A phenylalanine sits beside an isoleucine at the end of a short helix, making a greasy patch among charged neighbours. It belongs to the target, a Bacteroidota protein containing a tyrosine-tRNA ligase SYY-like C-terminal domain. Everything said here about binding comes from computed structures and outcomes, with nothing measured.

Target sequence: MNIEERDLLDIFEGVPQFDIAKSDLEPGIQIIDLLAQKSKVFQSNGEARRMLQSNAVSINKLKVTADKVLKLDDLIKGKYILVQKGKKNYFLLKVV

Starting nanobody: QVQLVESGGGLVQAGGSLRLSCAASGLTFSTYATGWFRQAPGKEREFVAAIIWDDLINYADSVKGRFTISRDNSKNTQYLQMNSLKPEDTAVYYCAAFSFSGFGFRSGGAYWGQGTQVTVSS

Here is the predicted structure of the unmutated complex.
Amino acid sequence: MNIEERDLLDIFEGVPQFDIAKSDLEPGIQIIDLLAQKSKVFQSNGEARRMLQSNAVSINKLKVTADKVLKLDDLIKGKYILVQKGKKNYFLLKVV
Amino acid sequence: QVQLVESGGGLVQAGGSLRLSCAASGLTFSTYATGWFRQAPGKEREFVAAIIWDDLINYADSVKGRFTISRDNSKNTQYLQMNSLKPEDTAVYYCAAFSFSGFGFRSGGAYWGQGTQVTVSS
């Protein structure tokens, strides 16, 4: 039995969300651009780089580094990216 | 082989309490988003409660303050303590585990138990 989109949205109700344009992901996007420019998970590129260098950022529960390039095949259910910033800060990115 | 086994359902009078258990084998609950869903006859499945890995706990508004989800990682078991039960809580309750981890994640593994009946009489 597969997870449905509504199950995902119910589980993560109340978690901050950002919309990401599909066109931004299609050629691949640098993780710093995704997290500091196309969303405001981080307020600046510098903040994002420091957190990535300290191994404090996960995408879909995998720790990532500043050289990560996200693509469409990184999406949950073809639509979502789960970001964890530090220990307890979760963000759901929705590709539109 | 992954197996989720629910227990603790039954018949209870309104205002009563039940505690559901879900024991897992073949996976480690702490690495999953886990929770409880329910389905009443003629209705769509609805979310009840979830523990997102070990960090975040969410409840449906209809159960908030009455139900408590918890997990014992040493027993690989999650629980739903249901207090102040109402006839509207009558449903089959399902334990679920969702994987959102993994490089190149395309279709998350979702595991569901068989369900346990909870019936609340007025």
């Amino acid at each position: 039995m597969n997870i449905e989109e509504r199950d995902l949205l119910d589980i993560f109700e109340g978690v901050p969300q950002f919309d990401i344009a599909k066109s931004d992901l299609e050629p691949g996007i640098q993780i710093i651009d995704l997290l500091a420019q196309k969303s405001k998970v981080f307020q600046s590129n510098g903040e994002a780089r420091r957190m990535l260098q300290s191994n404090a950022v996960s995408i879909n529960k995998l720790k990532v580094t500043a050289d990560k390039v996200l693509k469409l095949d990184d999406l949950i259910k073809g639509k979502y990216i789960l970001v964890q910033k530090g220990k307890k800060n979760y963000f759901l990115l929705k590709v539109v | 082989q992954v197996q989720l086994v629910e227990s603790g359902g039954g018949l209870v009078q309104a205002g009563g309490s039940l505690r559901l258990s879900c024991a897992a084998s073949g996976l480690t609950f702490s690495t999953y988003a886990t929770g409880w869903f329910r389905q009443a006859p003629g209705k769509e499945r609805e979310f009840v409660a979830a523990i997102i890995w070990d960090d975040l706990i969410n409840y449906a508004d209809s159960v908030k303050g009455r139900f408590t989800i918890s997990r014992d990682n040493s027993k690989n078991t999650q629980y739903l303590q249901m207090n102040s039960l109402k006839p509207e809580d009558t449903a089959v309750y399902y334990c679920a585990a969702f994987s959102f981890s993994g490089f190149g994640f395309r279709s998350g593994g979702a595991y569901w138990g068989q369900g346990t009946q909870v019936t609340v009489s007025s």

Numbering runs sequentially along each chain, without an antibody scheme. At the outset, the binder's framework residues Phe37 and Phe47 lay against the target's Ile11, while CDR2 and CDR3 reached its Phe12. Each mutant was built on the working design, the best so far, and compared with it.

F100L/A110D was predicted to stabilize the complex and became the working design. In CDR3, the smaller Leu100 kept only the target's Ile76, giving up Ile3, Leu8 and Phe12. Asp110 added a salt bridge to the target's Lys77, which may have outweighed that loss.

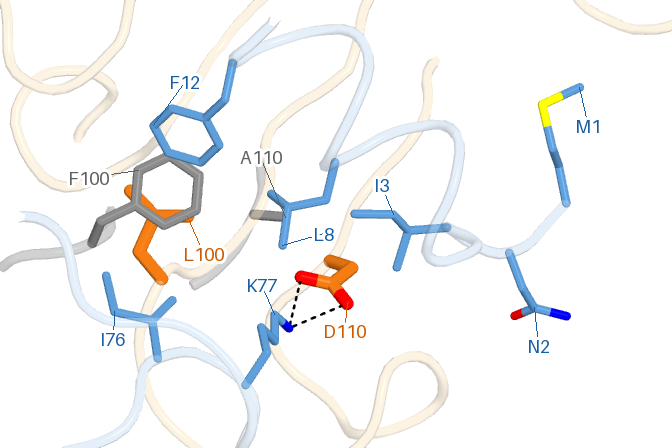
F100L/A110D near the target's Ile3, Phe12, Ile76 and Lys77, with old side chains gray, new ones orange and target residues blue. Only one of the repeated predictions is pictured each time, with dashes for its possible hydrogen bonds; a bond that most other predictions lack is treated as absent in the text.

N58L/F98I/F105Y was predicted to stabilize the complex greatly and was carried forward. In CDR2, Asn58 had hydrogen-bonded to the target's backbone; Leu58 instead covered its Ile11, Phe12 and Val15, a plausible source of the gain. Ile98 held the target's Ile3 but released Ile11, and Tyr105 lost the broad contact that Phe105 had made.

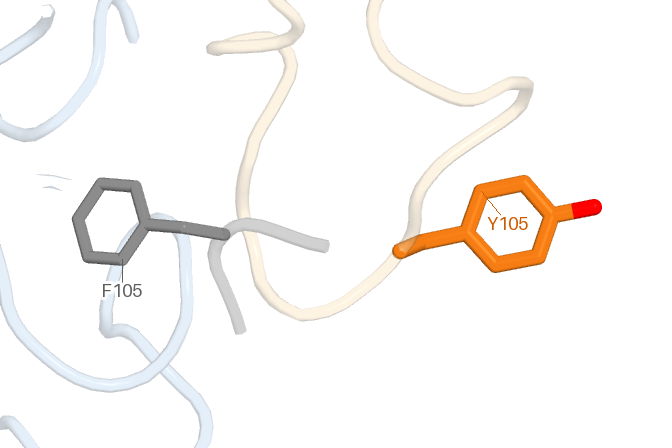
F105Y, with the old binder laid onto the new pose and no target residue close enough to draw.

With L56Y/F103N/D110E, the prediction was a sharply destabilized complex, and no reliable pose emerged. Leu56 had touched the target's Tyr90, Phe103 its Ile59 and Leu62, and Asp110 its Lys77. Losing the greasy ring at 103 may have hurt, though the cause stayed uncertain.

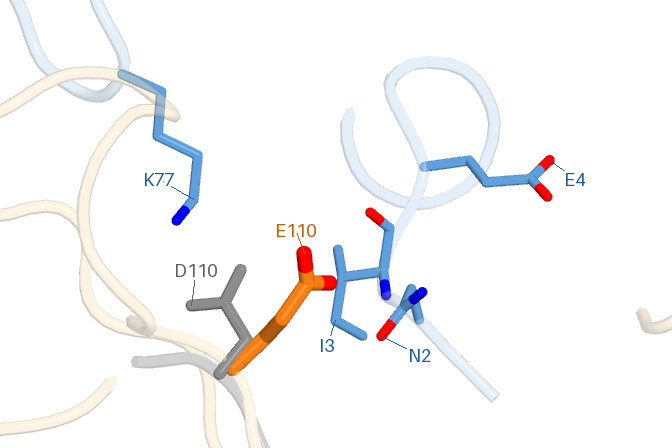
D110E near the target's Ile3 and Lys77, with the mutant laid onto the earlier pose.

I52F/I98F was predicted to destabilize the complex. Phe52 extended from the target's Phe12 to Ile11 and Tyr90, and Phe98 regained Ile11, while the binder's Leu100 left the target's Ile76. The contacts offered no clear explanation, although both rings reaching Ile11 might have meant crowding.

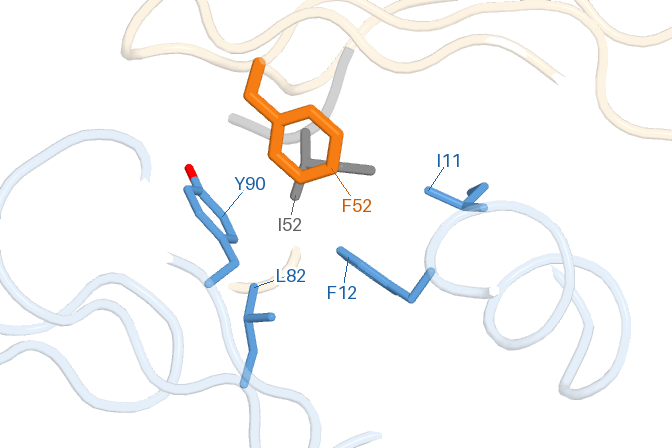
I52F beside the target's Ile11, Phe12 and Tyr90.

I52R/W53I/I98D/S99Y was predicted to destabilize the complex severely, leaving no trustworthy pose. Charges replaced the side chains that had touched the target's Phe12 and Ile3, probably a poor match for such oily partners. The Trp53 ring that had rested on the target's Lys61 and Leu82 went too.

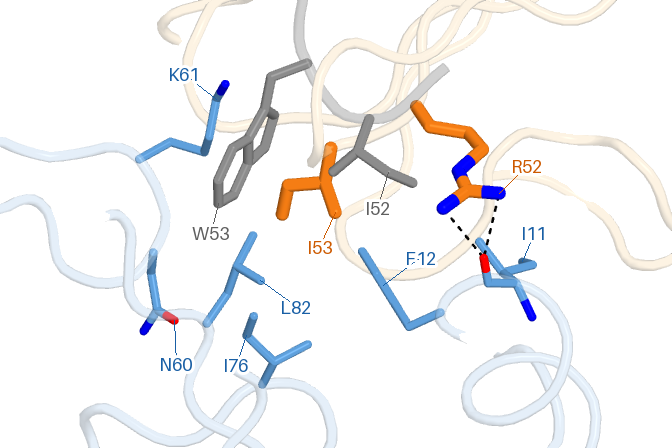
W53I and I52R near the target's Phe12, Lys61 and Leu82.

For L58N/L100P, a large destabilization was predicted. The pose shifted, with Asn58 trading nonpolar packing for its old hydrogen bonds to the target's Ile11 and Glu13 backbone. Pro100 touched the target's Lys61 instead of Ile76, and may also have constrained CDR3.

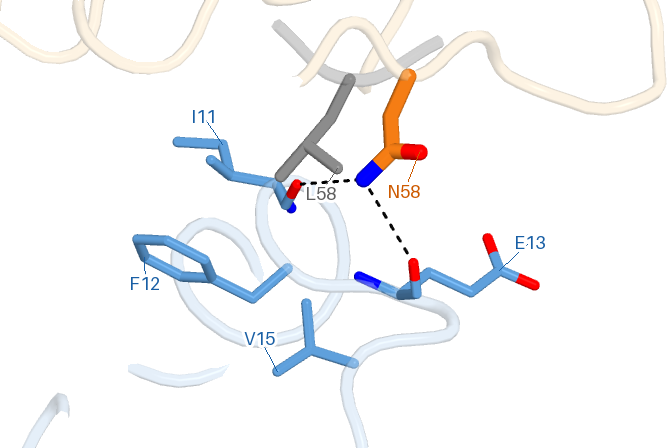
L58N beside the target's Ile11, Phe12, Glu13 and Val15.

I52L/L58W/A96I/F103L was also predicted to destabilize the complex strongly. Leu52 kept the target's Phe12, and Ile96 gained Ile3 and Ile11. But Trp58, perhaps too bulky for leucine's place, touched only the target's Gly14, and Leu103 made no lasting contact.

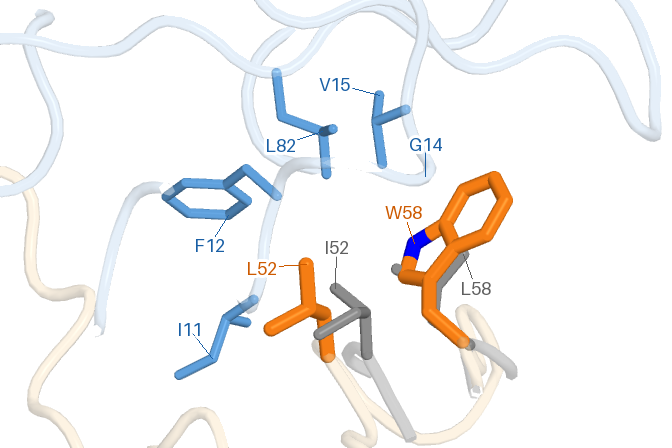
L58W and I52L around the target's Ile11, Phe12, Gly14 and Val15.

I52F/S101E was predicted to stabilize the complex and took over as the working design. Phe52 again spanned the target's Ile11, Phe12 and Tyr90. Where Ser101 had made no steady contact, Glu101 formed a salt bridge with the target's Lys61, although Asp110 lost its own to Lys77. Since I52F had also appeared in a losing mutant, its companion swap evidently mattered.

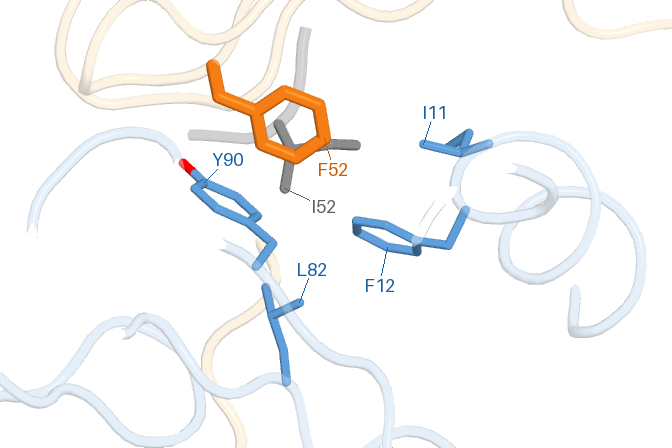
I52F among the target's Ile11, Phe12, Leu82 and Tyr90.

T31I/Y32I/D55G/L56I was predicted to destabilize the complex badly, and its pose could not be placed with confidence. In CDR1, the Thr31 backbone had hydrogen-bonded to the target's Lys61; in CDR2, Leu56 had lain against its Lys88 and Tyr90. Altering both loops may have disturbed their shapes.

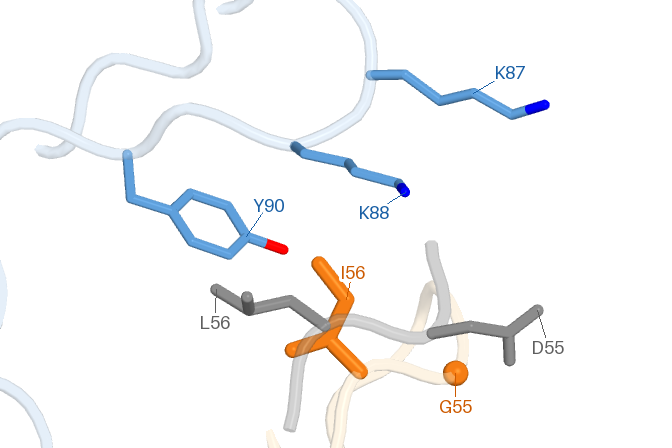
L56I and D55G near the target's Lys87, Lys88 and Tyr90.

A strongly destabilized complex was predicted for L58N/L100A. Asn58 again chose the target's backbone over its greasy patch, and the pose moved. Leu100 had by now settled on the target's Phe12 and Leu82, whereas little Ala100 touched only Lys61. Either loss of nonpolar cover could have been responsible.

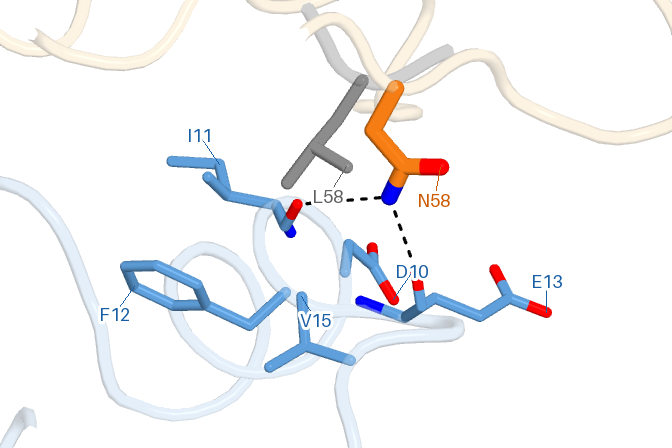
L58N next to the target's Ile11, Phe12, Glu13 and Val15.

D54Q/D55W was predicted to destabilize the complex substantially. Asp54 had hydrogen-bonded to the target's Tyr90 and Lys88 backbone, but Gln54 held neither. Trp55 found the target's Gln84 in a shifted pose, apparently poor compensation.

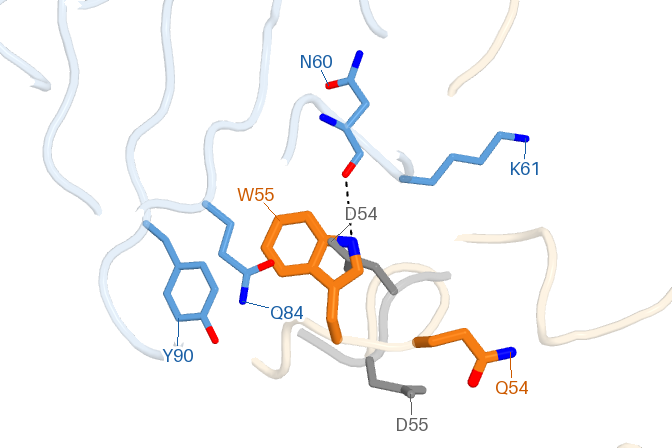
D54Q/D55W near the target's Lys61, Gln84 and Tyr90, with the old binder laid onto the new pose.

F29I/D54E/S107V likewise brought a large predicted destabilization. Positions 29 and 107 had no steady target contact before or after. Glu54 kept the charge yet lost aspartate's hydrogen bonds as the pose changed, suggesting that side-chain length mattered there.

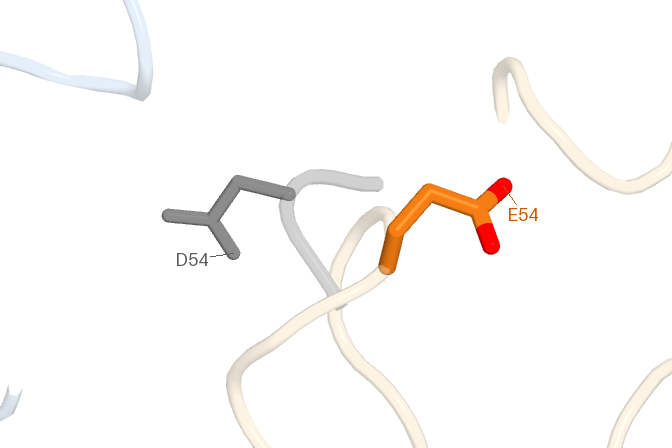
D54E, with the old binder laid onto the new pose and no target residue within drawing range.

W53D/Y105F/S107G/D110A was predicted to destabilize the complex. In an altered pose, Asp53 formed a salt bridge with the target's Lys61 but gave up tryptophan's contacts with Leu82 and Gln84. Ala110 lost a hydrogen bond to the target's Ile3 backbone. Phe105 gained broad packing, including the target's Leu8 and Ile76, without rescuing the mutant.

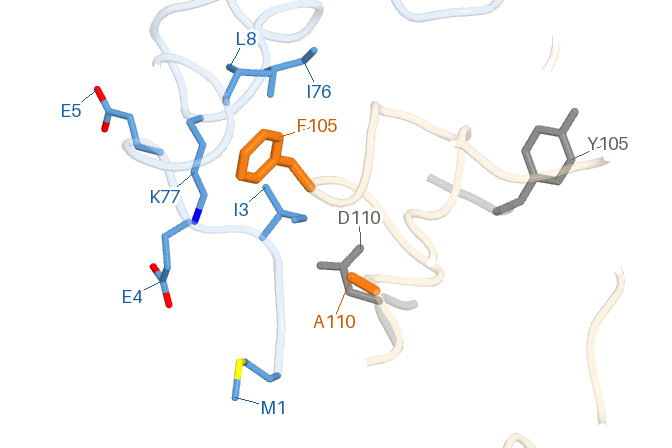
Y105F and D110A near the target's Ile3, Leu8, Ile76 and Lys77, with the old binder laid onto the new pose.

W53D/I98A was predicted to destabilize the complex heavily. This time Asp53 only grazed the target's Lys61 and Tyr90, and Ala98 no longer reached its Ile3. Removing bulk at two separate spots probably let the binder slip into the changed pose.

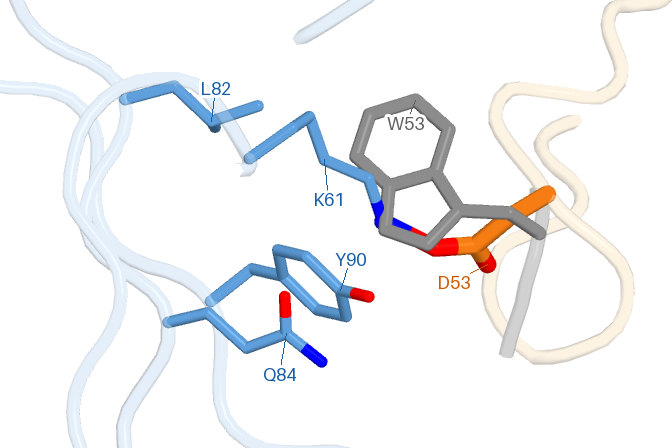
W53D near the target's Lys61, Leu82, Gln84 and Tyr90.

L56I/G102H was predicted to destabilize the complex. Ile56 kept leucine's partners, the target's Lys88 and Tyr90, but neighbouring Asp54 let go of Lys88. Gly102 had brushed the target's Asn60 and Ile76, whereas His102 made no stable contact, perhaps lacking room.

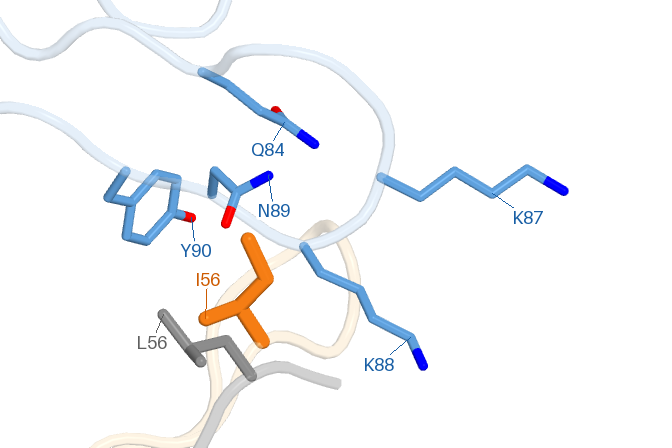
L56I beside the target's Lys88 and Tyr90.

L100F/F103Y/Y105L/D110S was predicted to stabilize the complex and was kept. Phe100 added the target's Leu8 to Phe12 and Leu82, and Leu105 settled on Leu8 and Ile76, where tyrosine had merely skimmed Leu62. Tyr103 retained only the target's Asp74, while Ser110 preserved the hydrogen bond to its Ile3 backbone. Fuller cover of Leu8 was a likely benefit, though no swap was isolated.

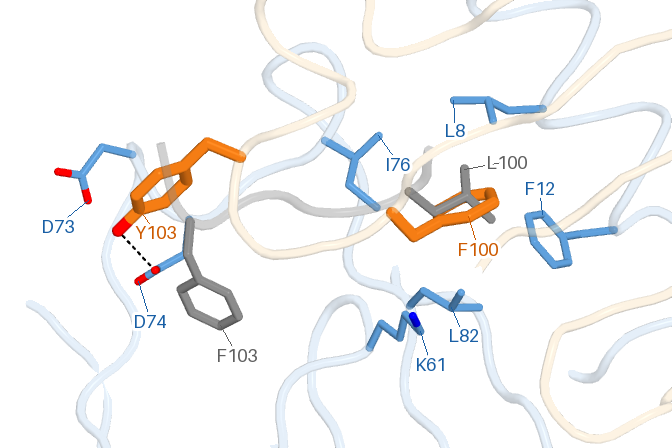
L100F and F103Y near the target's Leu8, Phe12, Asp74 and Leu82.

That mutant was the best overall, with a confidently modelled interface and a complex predicted to be far more stable than the starting one. It carried I52F, N58L, F98I, S101E, F103Y, F105L and A110S, with position 100 back at phenylalanine.

Final nanobody: QVQLVESGGGLVQAGGSLRLSCAASGLTFSTYATGWFRQAPGKEREFVAAIFWDDLILYADSVKGRFTISRDNSKNTQYLQMNSLKPEDTAVYYCAAISFEGYGLRSGGSYWGQGTQVTVSS

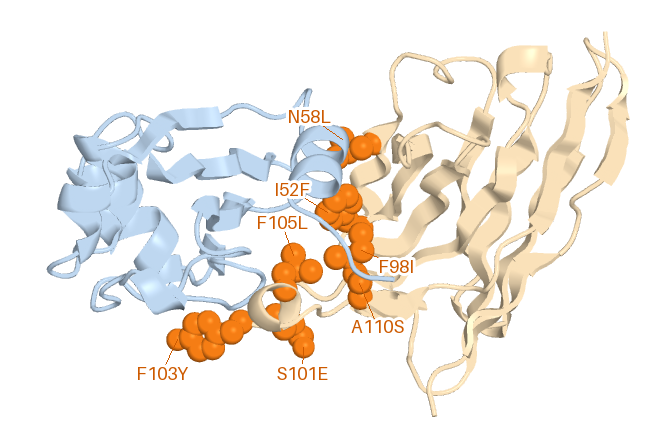
The whole final complex, with the target pale blue, the binder pale orange and side chains that differ from the start as orange spheres.

Since the swaps always came in groups, the lessons were inferences. The predictions favored nonpolar cover for the target's Ile3, Leu8, Ile11, Phe12 and Val15, supplied by the binder's Phe52, Leu58, Ile98, Phe100 and Leu105 alongside framework Phe37 and Phe47. Around that core they favored Trp53 and an acidic Glu101 against the target's Lys61, a short Asp54 for its Lys88 backbone and Tyr90, and a small hydrogen-bonding residue at 110. The binder's Glu44 and Arg45 paired with the target's Arg6 and Asp7 in both the starting and final designs.

The predictions disfavored mutants with charges at binder positions 52, 53 or 98, longer side chains at 54, alanine or proline at 100, histidine at 102, or a non-aromatic residue at 103. At 58, they preferred leucine's moderate, greasy bulk to both asparagine and tryptophan.